# Nanobody substitutions on the helical face of a RelE/StbE toxin

The target was a RelE/StbE family addiction module toxin from Pseudomonadota, possibly a single domain of the full protein. The site was a mostly helical face that mixed aromatic and aliphatic side chains with acidic ones.

Target sequence: MLVIEWTVHALTDVDNIIDFIFDDNPNAAFEMDLLIHDSVQHLAALPYIGRKGRVENTREYVIHPNYLIIYEIALNHLRILSVLHVRKEYP

Starting nanobody (VHH): EVQLVESGGGVVQPGRSLRLSCAASGFTFSGSYMHWVRQAPGKGLEWIGYITYTGSARYNPSLKSLVTISRDDSTNTLYLQMNSLRAEDTAIYYCAKPKPGVSTLELTEENFYWGKGTLVTVSS

A model of the two together, with the target as the first chain:
């Protein structure tokens, strides 16, 4: 399993997503928080299950119909770069 | 086998701060979400917040400005920092861990492992 490295940007993305959901539905927010973190654990075990990202040396993993993780694979690390809405343009 | 032991409760004057601890054992603490919950006399359970694997904390909006949840994975300890305590903060404070596969905030013995609680009394 790769060692998981969360960037500050990715943690901020998660905080913003969860805070938005909490306003209307705390149960759904908790469920999404768990899904995001469980998905990162899954990626650490199977890092190539995501597809190639739009940015060189990055990959995408769709975790929910509306959300995906942008990440990169380094020597011993899975680096989490962003958590985004699937319809959002990036970079 | 999951054991959660809260400590740090007691009588404290209004306006003071207090830090509660929860000693955890019988599971991989660093991989677990952890919750704080309280129950005021004669009231139902009130969810305070939880903290994720990464140390990100999520709070009940009504308590957000009053509390801070933190964790120390090297000592398997969960903390609740409470500031500017008021009489209405008098309660039994519990730490709780979701059971495997649980994704709901329904505060039941079916969904969570619970500690026995620590009593905080805010009184002059």
């Amino acid at each position: 399993m790769l060692v998981i490295e969360w960037t500050v940007h990715a943690l901020t993305d998660v905080d913003n997503i969860i805070d938005f959901i909490f306003d209307d539905n705390p149960n759904a927010a908790f469920e999404m928080d768990l899904l995001i973190h469980d998905s990162v654990q899954h990626l650490a075990a199977l890092p190539y299950i995501g597809r190639k990202g739009r940015v060189e040396n990055t990959r995408e993993y769709v975790i929910h119909p509306n959300y995906l993780i942008i990440y990169e694979i380094a020597l011993n690390h899975l680096r989490i770069l962003s958590v985004l809405h699937v319809r959002k343009e990036y970079p | 086998e999951v054991q959660l032991v809260e400590s740090g409760g007691g009588v404290v004057q209004p306006g003071r701060s207090l830090r509660l601890s929860c000693a955890a054992s019988g599971f991989t603490f660093s991989g677990s979400y952890m919750h704080w919950v309280r129950q005021a006399p004669g009231k139902g359970l009130e969810w305070i917040g939880y903290i994720t694997y990464t140390g990100s904390a999520r709070y009940n909006p009504s308590l957000k400005s009053l509390v801070t949840i933190s964790r120390d994975d090297s000592t398997n300890t969960l903390y609740l920092q409470m500031n500017s305590l008021r009489a209405e903060d008098t309660a039994i404070y519990y730490c709780a861990k979701p059971k495997p596969g649980v994704s709901t905030l329904e505060l039941t013995e079916e969904n969570f492992y619970w500690g026995k609680g620590t009593l905080v009394t805010v009184s002059s």

All structures and outcomes here were computed, and none was measured. Numbering runs sequentially along each chain and follows no antibody scheme.

The site included the target's helical stretches from Leu11 to Phe22 and from Pro26 to His37, together with Trp6 on a strand.

## Y33Q

Tyr33, in the binder's CDR1, lay against target Phe30, Asp33, Leu34 and His37, hydrogen bonding to His37 and the Asp33 backbone. Judged against the starting design, the Y33Q mutant's predicted hold on the target was looser. It could not be placed reliably, but glutamine presumably failed to replace the ring's broad surface.

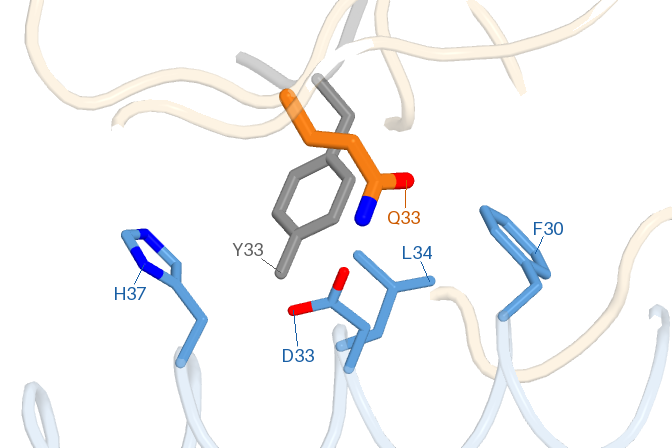
Y33Q is shown with the old side chain in gray, the new one in orange, and target Phe30, Asp33, Leu34 and His37 in blue. The close-ups each come from a single predicted structure, whose polar contacts are dashed; the discussion ignores those that don't recur across predictions.

## L105D

Leu105 in CDR3 rested on target Pro26 and Phe30, and its backbone hydrogen bonded to Asn27. With L105D, predicted affinity fell sharply. The binding geometry was uncertain, though a carboxylate would probably be costly to bury against this nonpolar patch.

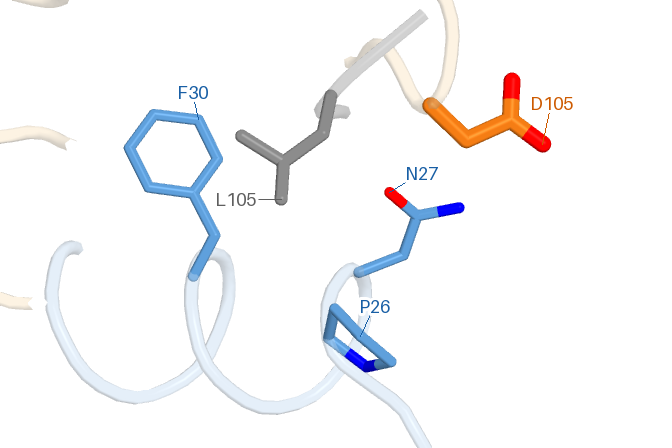
L105D is overlaid on the earlier design's pose beside target Pro26, Asn27 and Phe30.

## Y53P

Tyr53 in CDR2 contacted target His37 and hydrogen bonded to Asp38. In the Y53P mutant, modelled recognition of the target was better, and it became the working design. Proline made no consistent contact with the target, so the contacts did not explain the gain. It may have favored a useful loop conformation.

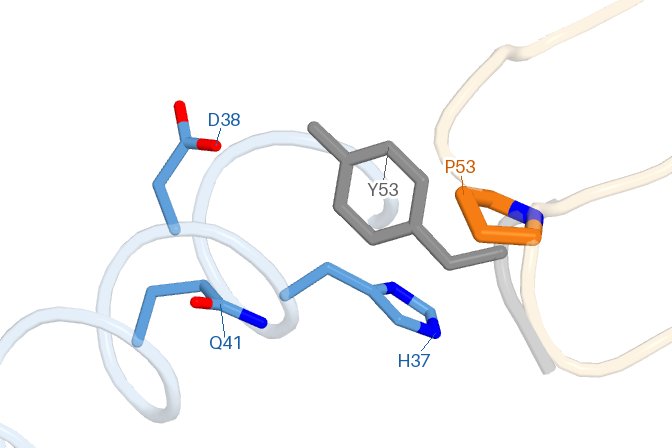
Y53P is shown with target His37, Asp38 and Gln41.

## S56T+S103P

Ser56 in CDR2 hydrogen bonded to target Asp15, while Ser103 in CDR3 lay against target Glu31. Compared with the working design, the S56T+S103P mutant's computed hold was far looser.

Pro103 still met Glu31, but Thr56 only grazed Asp15, and binder Thr52 and Thr54 lost target His37 and Trp6, respectively. A disturbed CDR2 or a proline-constrained CDR3 could have been responsible.

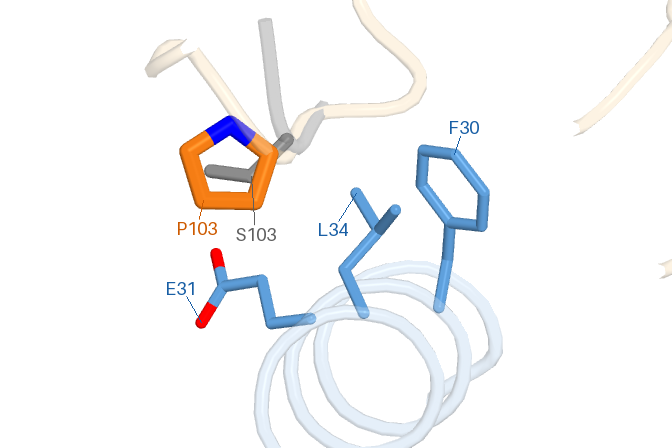
S103P is shown with target Phe30, Glu31 and Leu34.

## Y33R+R58T

Binder Tyr33 covered the target patch from Phe30 to His37. Arg58 in CDR2 leaned on target Asp15 and Ile18 and formed salt bridges with Asp15 and Asp33. When the binder carried Y33R+R58T, its predicted affinity dropped steeply. No dependable pose emerged. Removing the ring and removing the charge that paired with the aspartates were both plausible causes.

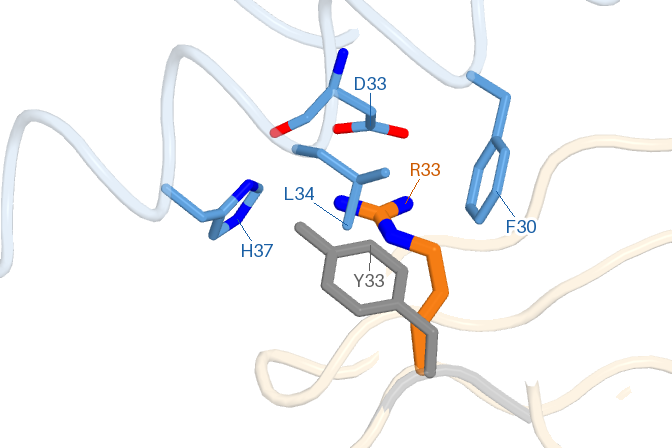
Y33R is superposed on the earlier design's pose with target Phe30, Asp33, Leu34 and His37.

## Y33A

Y33A cut binder Tyr33, which spanned target Phe30, Asp33, Leu34 and His37, back to a methyl group. In this mutant, computed recognition was much poorer. The complex could not be modelled with confidence, but the result suggested that the position needed a substantial side chain.

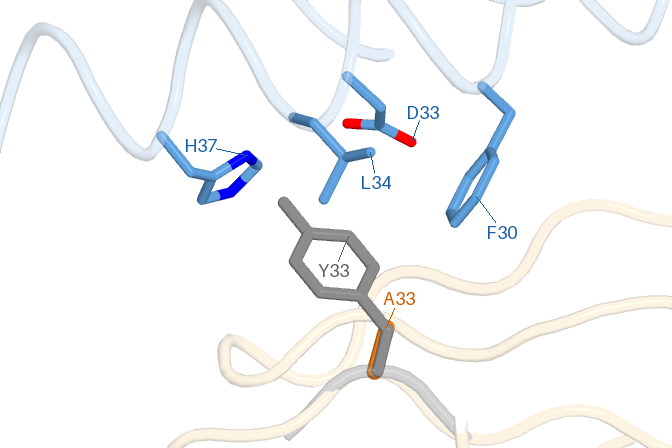
Y33A is overlaid on the earlier design's pose with target Phe30, Asp33, Leu34 and His37.

## P98N

Pro98 in CDR3 only brushed target Phe30. Relative to the working design, the P98N mutant's predicted hold was firmer, and the substitution was carried forward alongside Y53P. Asn98 settled against Phe30. The fuller contact may have helped, as may release from proline's backbone constraint.

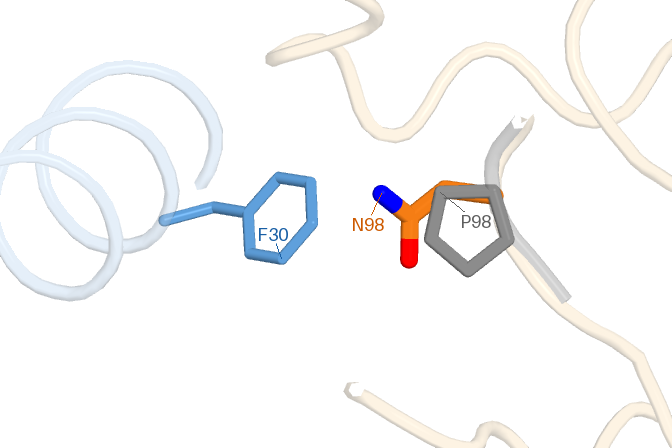
P98N is shown beside target Phe30.

## Y50T

Tyr50 in CDR2 lay against target Phe30 and Asp33 and hydrogen bonded to the latter. With Y50T, modelled affinity fell a long way.

Thr50 scarcely reached Phe30. Binder Tyr33 gained a hydrogen bond to target Asp33, but binder Ser56 lost its bond to Asp15 and binder Asn98 lost its packing against Phe30. Threonine was probably too short to fill the space, unsettling its neighbors.

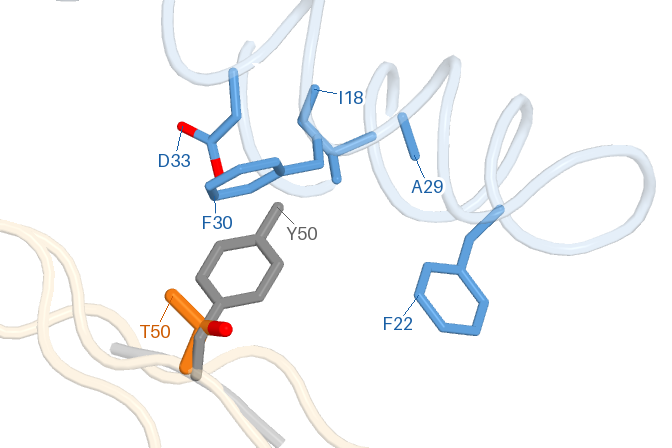
Y50T is shown with target Ile18, Phe22, Ala29, Phe30 and Asp33.

## Y50G+V102A

Binder Tyr50 engaged target Phe30 and Asp33, whereas Val102 in CDR3 merely skimmed target Phe30 and Leu34. In the Y50G+V102A mutant, predicted recognition was far poorer. Its placement was unresolved. Loss of the tyrosine would fit the Y50T result, although a contribution from V102A could not be excluded.

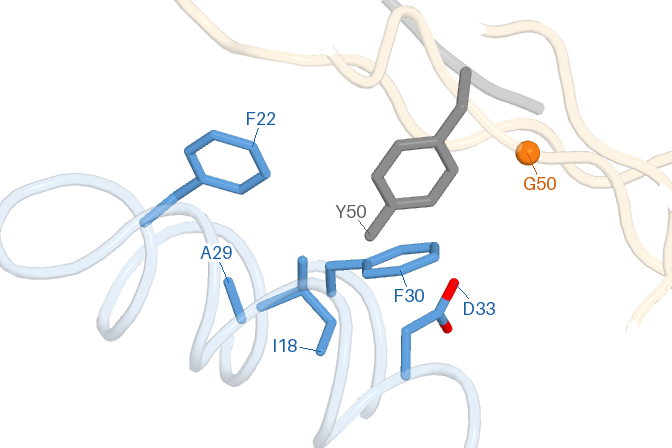
Y50G is shown with target Ile18, Phe22, Ala29, Phe30 and Asp33.

## S103T+T104S

In CDR3, Ser103 contacted target Glu31, and Thr104 lightly touched target Asn27 and Phe30. Against the working design, the S103T+T104S mutant's computed hold was about the same, and the pair was not kept. Thr103 reached Leu34 as well as Glu31, while Ser104 retained the glancing contacts. Either these methyl groups mattered little or their effects cancelled.

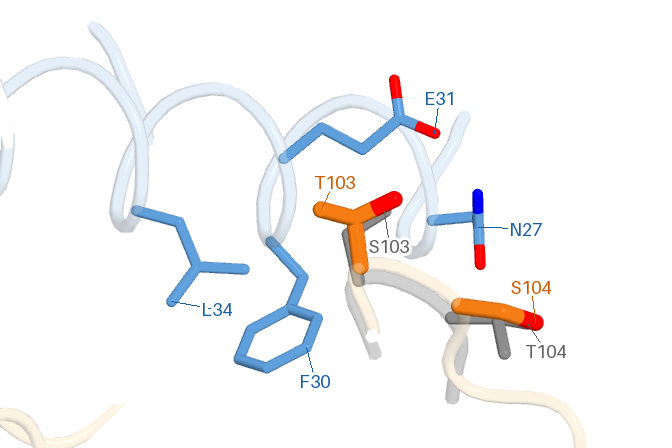
S103T+T104S is shown with target Asn27, Phe30, Glu31 and Leu34.

## Y50F

Y50F removed only the hydroxyl from binder Tyr50, which sat against target Phe30 and hydrogen bonded to Asp33. With this substitution, predicted affinity fell.

Phe50 kept its contact with Phe30 but lost Asp33, and binder Thr52 lost target His37. A new hydrogen bond from binder Tyr33 to target Asp33 and added packing of binder Arg58 against target Asp15 apparently did not compensate. The penalty was milder than for threonine, suggesting that both ring and hydroxyl contributed.

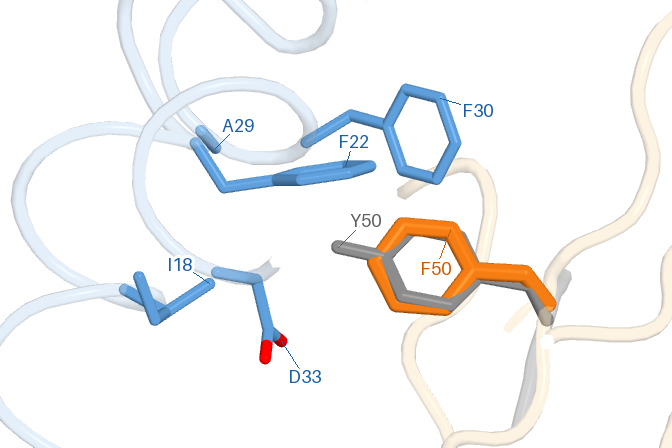
Y50F is shown with target Ile18, Phe22, Ala29, Phe30 and Asp33.

## Y33F+Y59V

Binder Tyr33 covered its usual patch and hydrogen bonded to target His37 and the Asp33 backbone, while Tyr59 in CDR2 grazed target Phe22. In the Y33F+Y59V mutant, modelled recognition was better, and both substitutions joined the working design.

Phe33 preserved the packing without the hydrogen bonds, and Val59 remained at the fringe of Phe22. Binder Pro53 now lay against target His37, and binder Leu105 against target Asn27. The hydroxyl at binder position 33 thus seemed dispensable, though neither substitution could be credited alone.

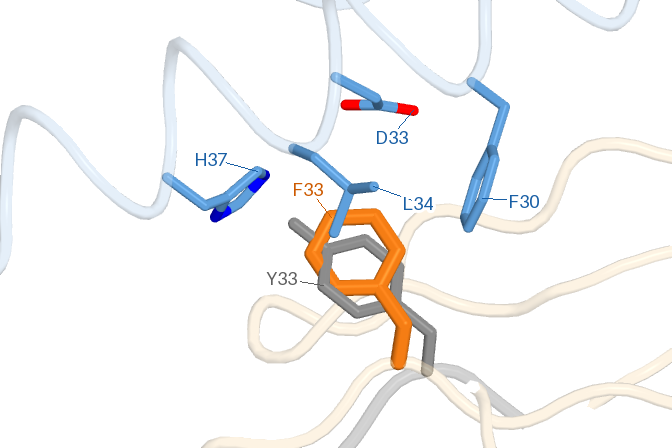
Y33F is shown with target Phe30, Asp33, Leu34 and His37.

## S103A

Binder Ser103 still rested against target Glu31. Judged against the working design, the S103A mutant's predicted hold was neither clearly firmer nor looser, so serine stayed. Alanine made the same contact, implying that the hydroxyl added little.

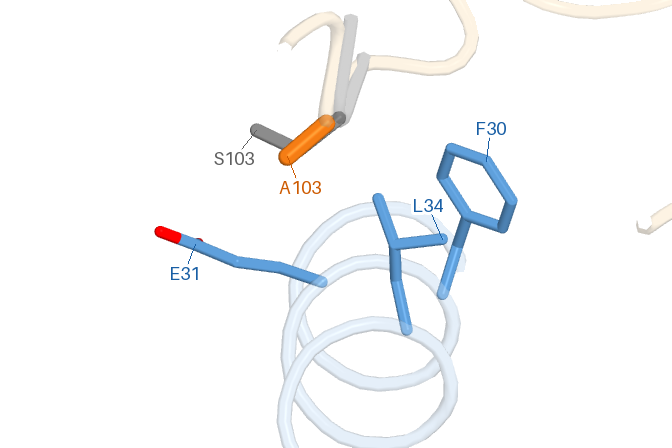
S103A is shown with target Phe30, Glu31 and Leu34.

## L105Q

Binder Leu105 now nestled against target Pro26, Asn27 and Phe30, with its backbone bonded to Asn27. With L105Q, computed affinity declined. Gln105 kept the backbone bond and the Phe30 contact but lost the packing against Pro26 and Asn27. Together with L105D, this pointed to a preference for a nonpolar side chain.

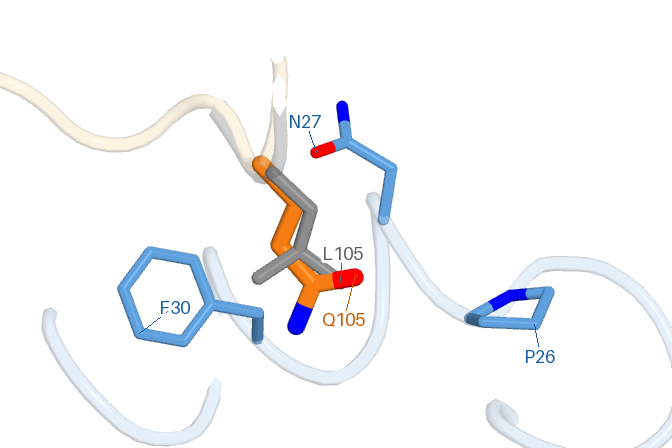
L105Q is shown with target Pro26, Asn27 and Phe30.

## F33V

Binder Phe33 stretched across target Phe30, Asp33, Leu34 and His37. In the F33V mutant, predicted recognition was much poorer. Val33 reached only Phe30 and Leu34, although binder Thr52 picked up target Asp33. Hydrophobicity alone seemed insufficient, and the patch probably needed the reach and flat face of a ring.

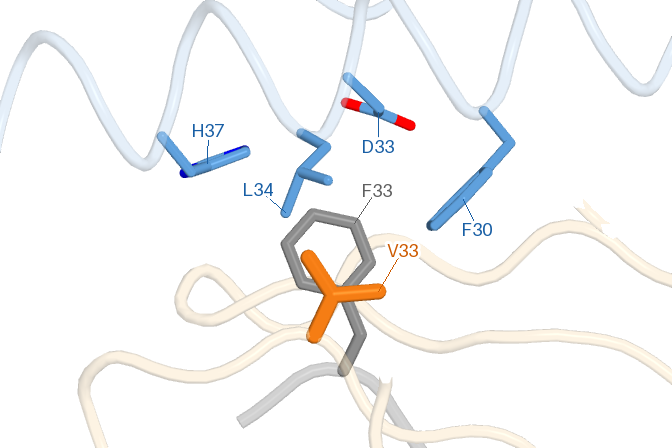
F33V is shown with target Phe30, Asp33, Leu34 and His37.

## R58K+S103K

Binder Arg58 bridged target Asp15 and Asp33 and touched Ile18, while binder Ser103 met target Glu31. Beside the working design, the R58K+S103K mutant's modelled hold was essentially unchanged, and the pair was not adopted.

Lys58 formed salt bridges with target Asp15 and Asp19 and lay along Ile18 and Phe22. Lys103 contacted target Glu31 and Leu34. The cluster of aspartates appeared able to accept a positive charge in more than one arrangement.

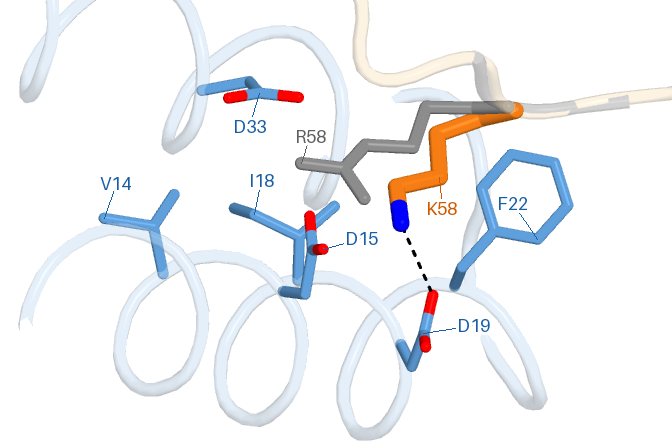
R58K is shown with target Val14, Asp15, Ile18, Asp19, Phe22 and Asp33.

## The final design and the target's preferences

The best design carried Y33F+Y53P+Y59V+P98N. It was predicted to bind far better than the start, and its interface was modelled with confidence.

Final sequence: EVQLVESGGGVVQPGRSLRLSCAASGFTFSGSFMHWVRQAPGKGLEWIGYITPTGSARVNPSLKSLVTISRDDSTNTLYLQMNSLRAEDTAIYYCAKNKPGVSTLELTEENFYWGKGTLVTVSS

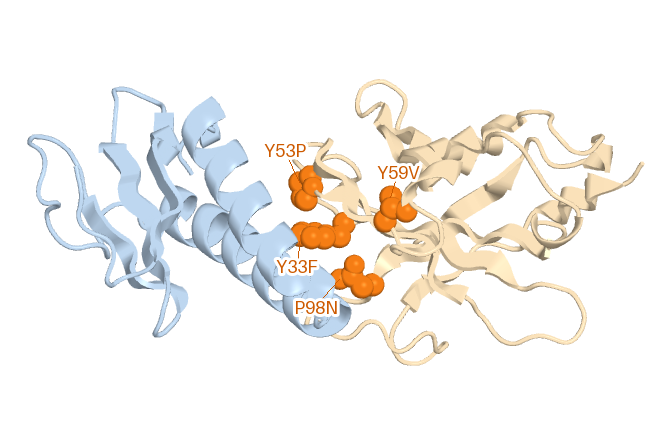
The final complex is shown with the target in pale blue, the binder in pale orange, and side chains that differ from the start as orange spheres.

The predictions favored a binder that surrounded target Phe30. That meant an aromatic ring at binder position 33 reaching as far as target His37, a tyrosine at 50 bonding to target Asp33, and a nonpolar leucine at 105 against target Pro26. A positive side chain at binder position 58 appeared to suit the target's aspartates, although that position was never varied alone.

Elsewhere in the binder, the predictions favored proline at 53 and asparagine at 98, while position 103 accepted alanine and, in paired substitutions, threonine or lysine. They argued against small or nonaromatic residues at 33 and 50, removal of the Tyr50 hydroxyl, polar or acidic side chains at 105, and the combination S56T+S103P.